Scientist: The target is a LAGLIDADG homing endonuclease domain-containing protein from a marine sediment metagenome. What is the site like?

Colleague: It is mostly helical, with hydrophobic patches among charged side chains. All structures and outcomes here come from computation, not from experiment.

Scientist: The target sequence is: MDGRAVTLELLGTNELEIAYIAGLFDGEGCVAVDRRYLPHNPGLTIEAKIGITTPAPLYLCQRIFGGKVQVETRHKGWHDCYRWRIFAKRAEVFFRVVEPYLIIKKDQANLAITLSSLRHSKSPLRWKIAEKIASLKLVNQPVNPDEQNGNQR

The starting minibinder, of 69 residues, is: MDDFDLDDKERQALVDFIEDKLEKARRYISPETYRELKRIIKNPDSSSDELLAVLIRLQRILNEARARQ

This is the structural model for those sequences.
Amino acid sequence: MDGRAVTLELLGTNELEIAYIAGLFDGEGCVAVDRRYLPHNPGLTIEAKIGITTPAPLYLCQRIFGGKVQVETRHKGWHDCYRWRIFAKRAEVFFRVVEPYLIIKKDQANLAITLSSLRHSKSPLRWKIAEKIASLKLVNQPVNPDEQNGNQR
Amino acid sequence: MDDFDLDDKERQALVDFIEDKLEKARRYISPETYRELKRIIKNPDSSSDELLAVLIRLQRILNEARARQ
């Protein structure tokens, strides 16, 4: 039994559910890096998050990978937004599992996996990879047309 | 241009890191692919974006290889 098959069995899931989640993540997900300043150990923590107005797919993510589903009141929206977030090692597992099916965010996911592998390192490369992920996040993040256009016209 | 902007120390750290990943990936790629990637990594004129692309490609190979184990 190969390592992926064992991993999916332990997570209680299958390739079809993972492909669905990967497609959802490509459209609505975000690869992020949380920058924490601790007195003795400043760190970079990888994050996966998905925000959508219908929470059912997020409970699927939570069942498989853990994390929290929270309601967020949107500043300008008519409907509540639900957000699923997962961090650190659990986020690394998520990225490794969904990455084979990602198309839009595949490179970002691989950078996050790489950054996670450097979490105990003092290498300056950690910060540069985090900067690259942030750069790609801004380019690939869904943009609210009203927010983008409202300040210019 | 979203250049992956690196100073000399950061570039060397990236090269060293990529070489380590290439050697770990060696058994999963053809000798021709190994030679091509090694050439890019060792070329002092390779851009930071080219090195980043090699890193991402190697991470994808290693992630797939880990899944089979």
């Amino acid at each position: 039994m190969d390592g992926r098959a064992v991993t999916l069995e332990l997570l209680g899931t299958n390739e079809l559910e993972i492909a669905y989640i990967a497609g959802l993540f490509d459209g609505e997900g975000c690869v992020a890096v949380d920058r924490r300043y601790l007195p003795h150990n400043p760190g970079l923590t990888i994050e996966a998050k998905i925000g959508i107005t219908t929470p059912a797919p997020l409970y699927l993510c939570q069942r498989i990978f853990g994390g929290k589903v929270q309601v967020e009141t949107r500043h300008k929206g008519w409907h509540d937004c639900y957000r699923w977030r997962i961090f650190a090692k659990r986020a690394e597992v998520f990225f490794r599992v969904v990455e084979p099916y990602l198309i839009i965010k595949k490179d970002q996911a691989n950078l996050a996996i790489t950054l996670s592998s450097l979490r105990h390192s003092k290498s300056p490369l950690r910060w540069k990879i985090a900067e690259k992920i942030a750069s790609l996040k801004l380019v690939n993040q869904p943009v609210n047309p009203d927010e983008q256009n409202g300040n210019q016209r | 241009m979203d250049d992956f902007d690196l100073d000399d120390k950061e570039r060397q750290a990236l090269v060293d890191f990529i070489e380590d990943k290439l050697e770990k990936a060696r058994r999963y790629i053809s000798p021709e692919t190994y030679r091509e990637l090694k050439r890019i990594i060792k070329n002092p004129d390779s851009s930071s974006d080219e090195l980043l692309a090699v890193l991402i490609r190697l991470q994808r190979i290693l992630n797939e290889a880990r899944a089979r184990q």

Each variant is built on the best design so far, the reference. What does D5S do, in the binder's opening loop, where D5 hydrogen-bonds through its backbone to target K128?

Colleague: Predicted affinity increases, and this becomes the reference. Serine keeps the same bond, so the contacts don't explain the gain.

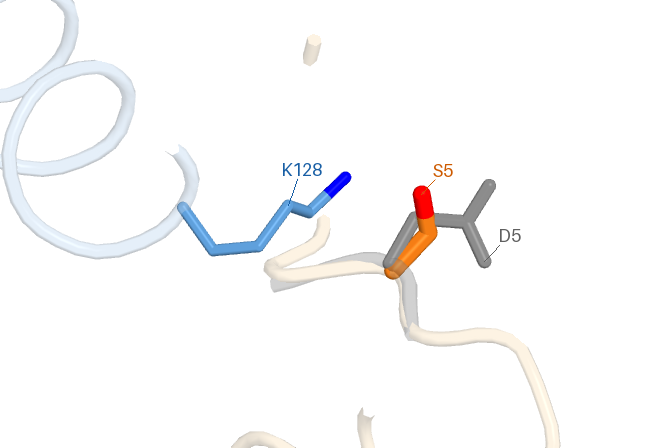
D5S beside target K128, with the old side chain gray, the new one orange and target residues blue. Here and below, any dashes link polar atoms that lie close in one sampled model; the description keeps to bonds found in a majority of the models.

Scientist: And E10S/I18V/I56L/A67L? E10 touches target P124 and K128, I56 target D107 and L111, and A67 target G3 and R4; I18 has no steady partner.

Colleague: It scores far below the reference. The binder can't be placed reliably, and no single mutation can be blamed.

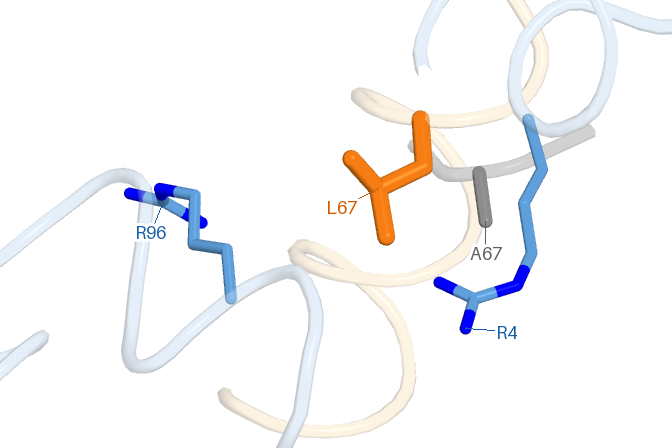
A67L with target R4 and R96.

Scientist: What about L55Q/I56L in helix 3, where L55 rests on target T114 and I56 on target D107 and L111?

Colleague: Predicted affinity decreases sharply. Q55 hydrogen-bonds to target T114, while binder Q59 loses its bond there. Burying a polar amide in place of leucine may be costly.

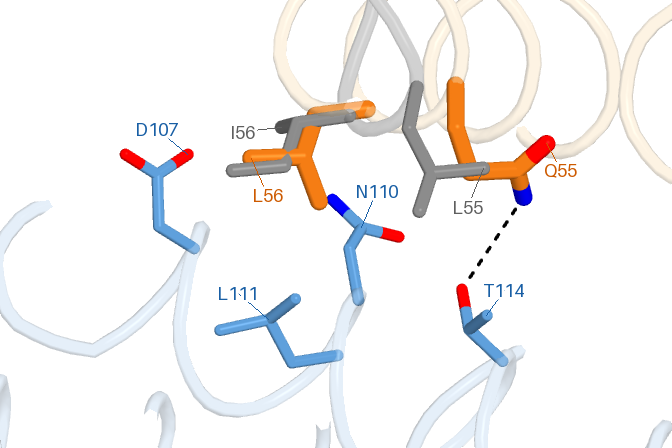
L55Q/I56L with target D107, N110, L111 and T114.

Scientist: Take F4T/A13N/F17Y/R66E. F4 meets target K128 and K132, A13 grazes target S123 and L125, F17 covers target T114, L118 and L125, and R66 touches target R96.

Colleague: That is predicted to be strongly deleterious, with no dependable binding arrangement. Changing both phenylalanines may disrupt hydrophobic packing.

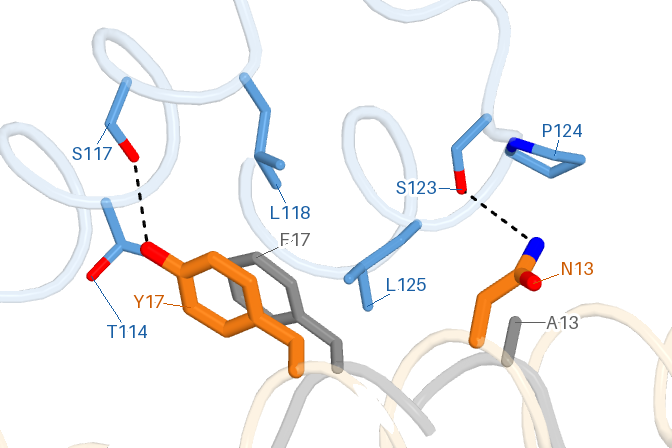
A13N/F17Y with target T114, S117, L118 and L125.

Scientist: How does L6F/Q59I/R60K/Q69N fare? L6 contacts target K128, Q59 target N110, I113 and T114, R60 target K106 and N110, and Q69 target G3.

Colleague: It scores well below the reference, and its placement is uncertain. Isoleucine cannot reproduce Q59's polar contacts, which may contribute.

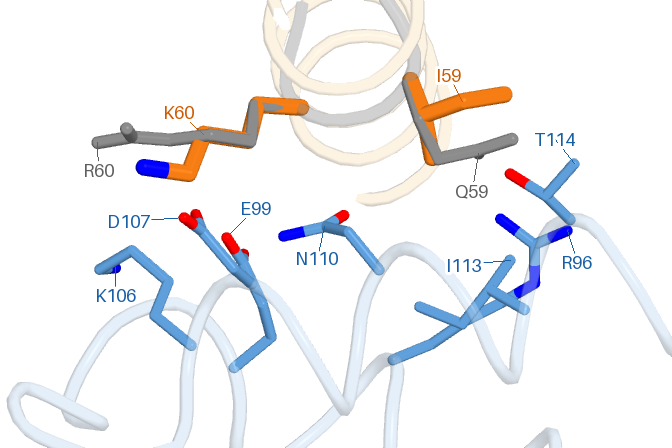
Q59I/R60K overlaid on the reference pose, near target K106, N110, I113 and T114.

Scientist: And D2I/I56L? D2 has no lasting contact, and I56 lies against target D107 and L111.

Colleague: There is a large decrease in predicted affinity. I2 only brushes target S135, and L56 keeps both partners, but binder F17, L55 and Q59 each lose packing, suggesting a disturbed fit.

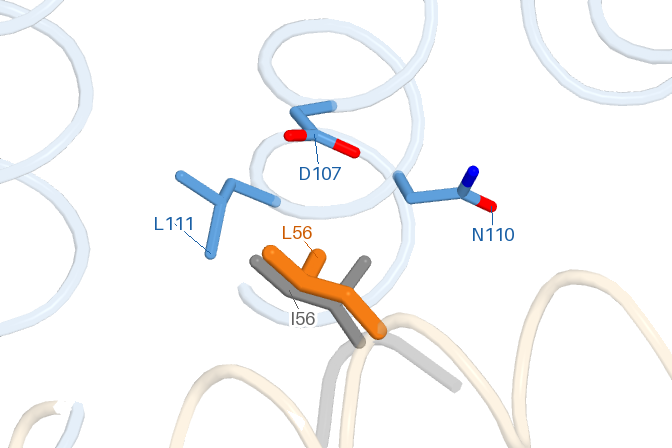
I56L with target D107, N110 and L111.

Scientist: What of N63Q/A67K? N63 hydrogen-bonds to target R96 and E99, and A67 pairs backbones with target G3 and R4.

Colleague: The pair is predicted to be highly deleterious. No convincing complex emerges. Glutamine may be too long for those bonds, and lysine adds positive charge near target R4.

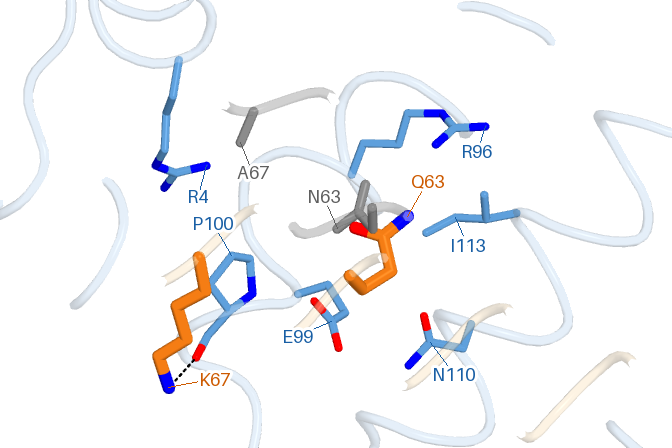
N63Q/A67K with target R4, R96 and E99.

Scientist: Binder R66 leans on target R96, close to its positive charge and that of target K89. What does R66L do?

Colleague: It is predicted to be neutral and isn't kept. Leucine still touches target R96, so the repulsion it removes probably costs little.

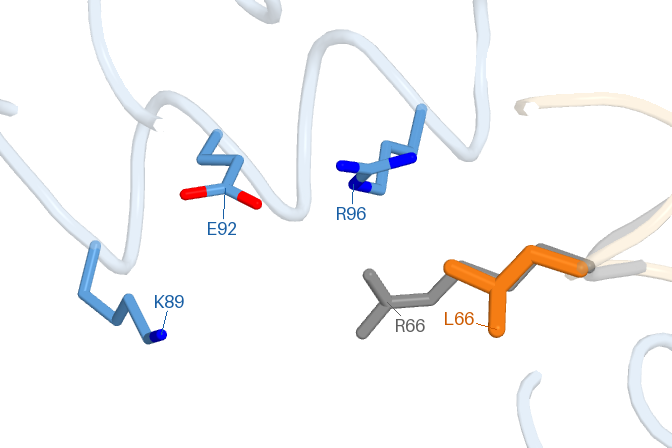
R66L with target K89, E92 and R96.

Scientist: Consider F4Y/F17M/Q59K/A67S. Those residues sit, respectively, at target K128 and K132, the L118 patch, the N110 region, and G3 and R4.

Colleague: It scores far below the reference, without a trustworthy pose. Losing the F17 ring or putting charge at position 59 could be responsible.

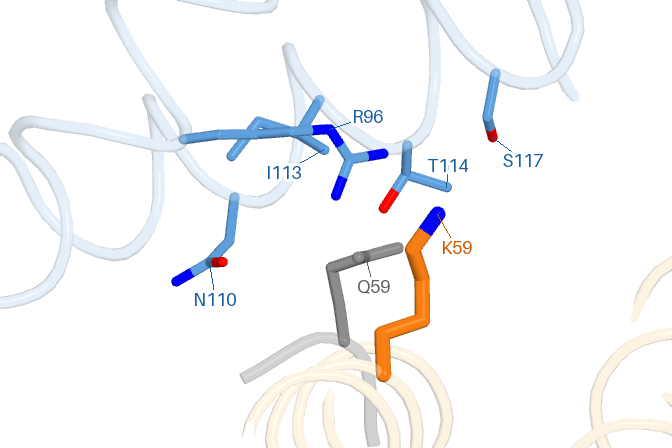
Q59K with target N110, I113 and T114.

Scientist: And L14W/F17S/N63L/A67N? L14 and F17 share target L125, N63 bonds to target R96 and E99, and A67 meets target G3 and R4.

Colleague: Predicted affinity decreases greatly, and the docking is unresolved. Removing both an aromatic ring and a hydrogen-bonding amide is a plausible cause.

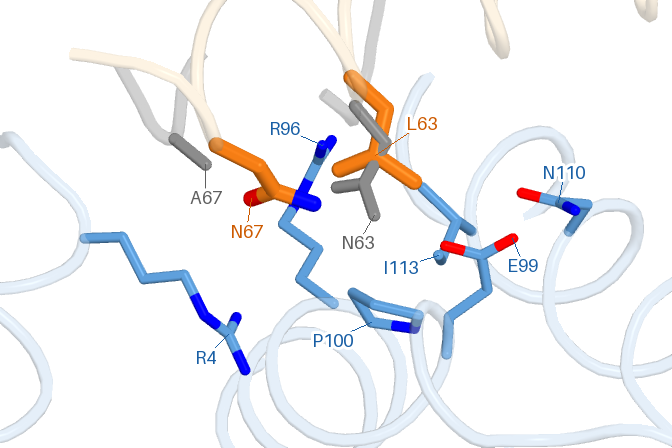
N63L/A67N with target R4, R96 and E99.

Scientist: What about L14F/R66L, with L14 on target L125 and R66 on target R96?

Colleague: It is predicted to be strongly deleterious. F14 still meets target L125, while L66 hardly reaches target R96. Since R66L alone is neutral, the bulkier ring at 14 is the likelier cause.

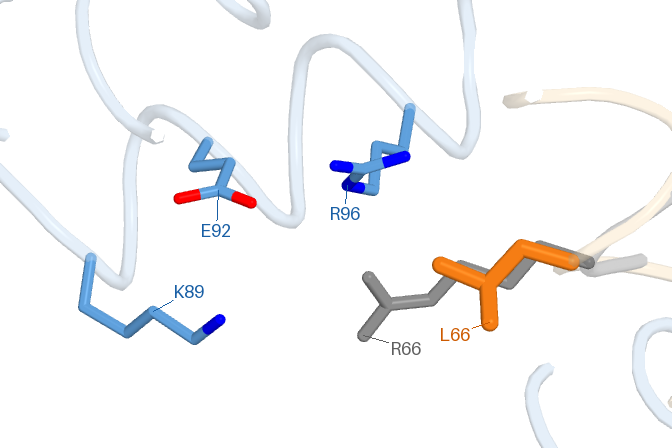
R66L near target K89, E92 and R96.

Scientist: In A13E/R60H, A13 starts out skimming target S123 and L125, and R60 lies against target K106 and N110. What happens?

Colleague: It scores above the reference, and both mutations carry forward. E13 packs against target P124 and L125, H60 hydrogen-bonds to target E99, and binder D49 gains a salt bridge to target K132. Fuller packing, or trading repulsion for a hydrogen bond, could explain it.

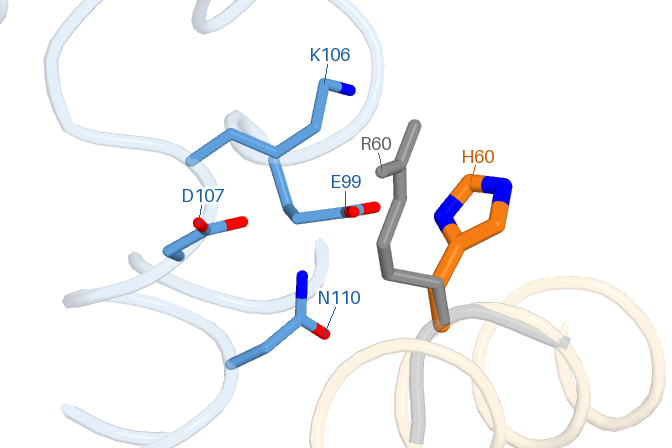
R60H with target E99, K106, D107 and N110.

Scientist: And F17K/I56L? F17 covers target T114, L118 and L125, while I56 touches target D107 and L111.

Colleague: Predicted affinity decreases steeply. K17 bonds to target S117 but keeps only L118 of its old partners; L56 adds target N110. The binder's D49 salt bridge also disappears. Lysine probably covers this patch poorly.

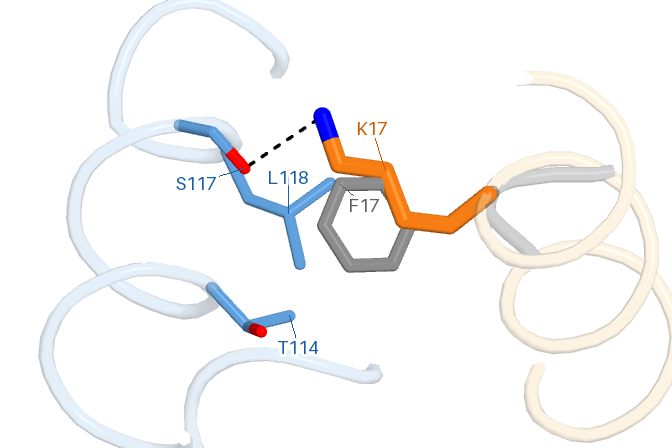
F17K with target T114, S117 and L118, the old binder overlaid on the new pose.

Scientist: What does F4W do, where F4 lies along target K128 and K132?

Colleague: It is predicted to be beneficial and joins the reference. W4 rests on target K132, though binder E10 loses a salt bridge to target K128. The larger ring may cover the lysine's hydrocarbon stem better.

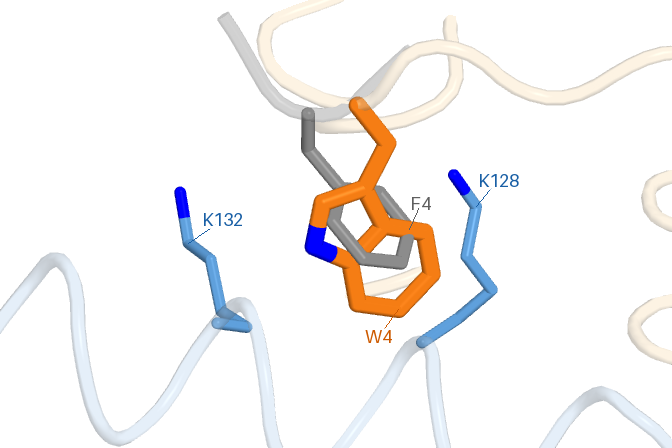
F4W with target K128 and K132.

Scientist: And A67L alone? A67 makes backbone hydrogen bonds with target G3 and R4.

Colleague: This scores below the reference. Leucine packs against target R4 and keeps that bond but loses the one to target G3, perhaps because its bulk displaces the backbone.

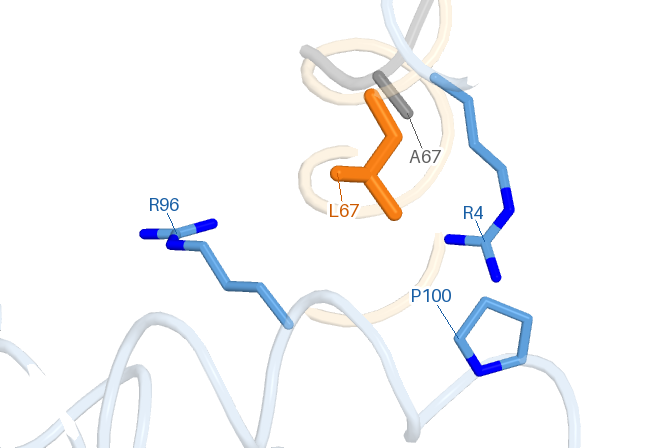
A67L with target R4, R96 and P100.

Scientist: How about E10S/I56L/R66L/Q69F? E10 touches target K128, I56 target D107 and L111, R66 target R96, and Q69 the backbone of target G3.

Colleague: Predicted affinity increases, and all four are kept. The binder shifts: S10 meets target L125, L56 adds target N110, and L66 nestles against target R4, T7 and R96. F69 has no steady partner, and Q59 loses its bond to target T114. The shift may let previously unhelpful mutations fit, but none can take sole credit.

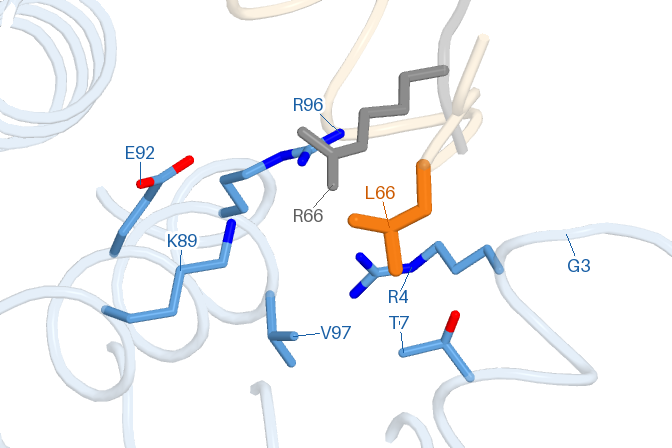
R66L with target R4, T7, K89 and R96.

Scientist: What about the reversion W4F? W4 now touches target K128, I129 and K132, and hydrogen-bonds to the K128 backbone.

Colleague: Predicted affinity is essentially unchanged, so W4 stays. F4 retains target K128 and I129, suggesting that either ring suffices in this pose.

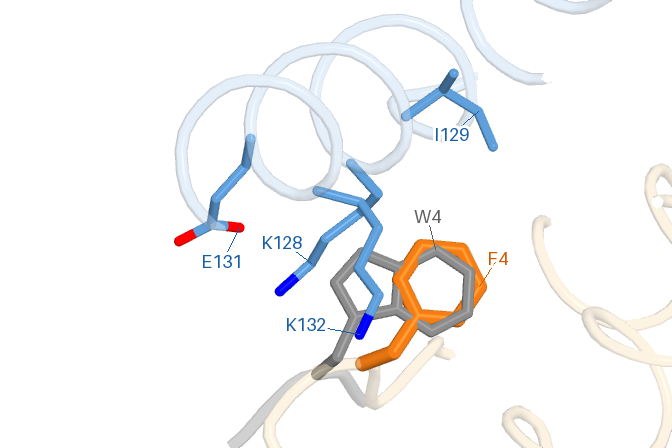
W4F with target K128, I129, E131 and K132.

Scientist: And W4F/F17K? W4 has those same partners, and F17 lies on target T114, S117 and L118.

Colleague: It is predicted to be deleterious. F4 keeps the packing partners, while K17 bonds to target S117 and touches L118 but leaves T114. With W4F neutral alone, losing the ring at 17 is the probable cause.

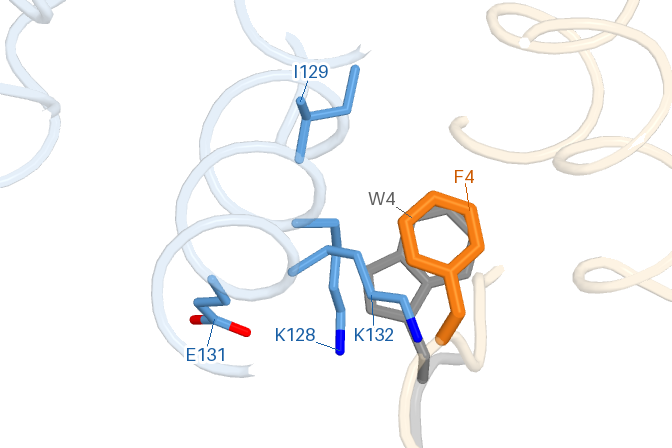
W4F near target K128, I129, E131 and K132.

Scientist: Which design is best overall?

Colleague: The one carrying F4W/D5S/E10S/A13E/I56L/R60H/R66L/Q69F, which scores far above the start: MDDWSLDDKSRQELVDFIEDKLEKARRYISPETYRELKRIIKNPDSSSDELLAVLLRLQHILNEALARF

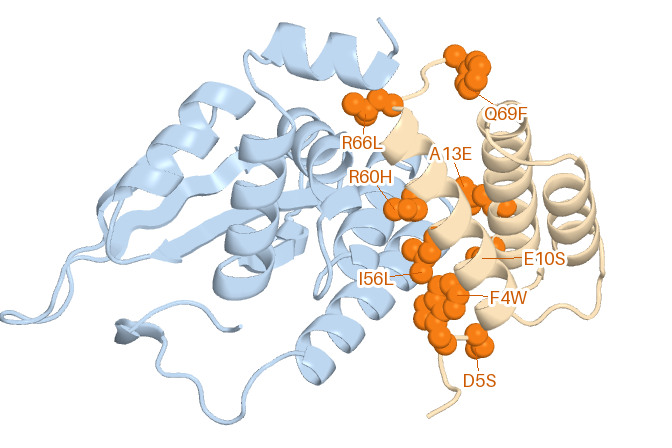
The final complex, target pale blue and binder pale orange, with side chains that differ from the start as orange spheres.

Scientist: So what does this target want from a binder?

Colleague: The predictions favor tryptophan or phenylalanine at binder position 4, near target K128 and I129, with serine at 5. They favor phenylalanine at 17 over target T114 and L118, and leucines at 14 and 55 against target L125 and T114.

Polar contacts surround that packing: E13 bonds to target S121 and S123, H60 and N63 bond to target E99, and Q59 lies against target N110 and I113. Support for these, and for L55, comes only from combined mutations.

The predictions argue against lysine at 17, extra bulk at 14 or 67, and possibly glutamine at 55. Leucines at 56 and 66 accompany a gain only in the shifted pose, so they are best judged together with the mutations around them.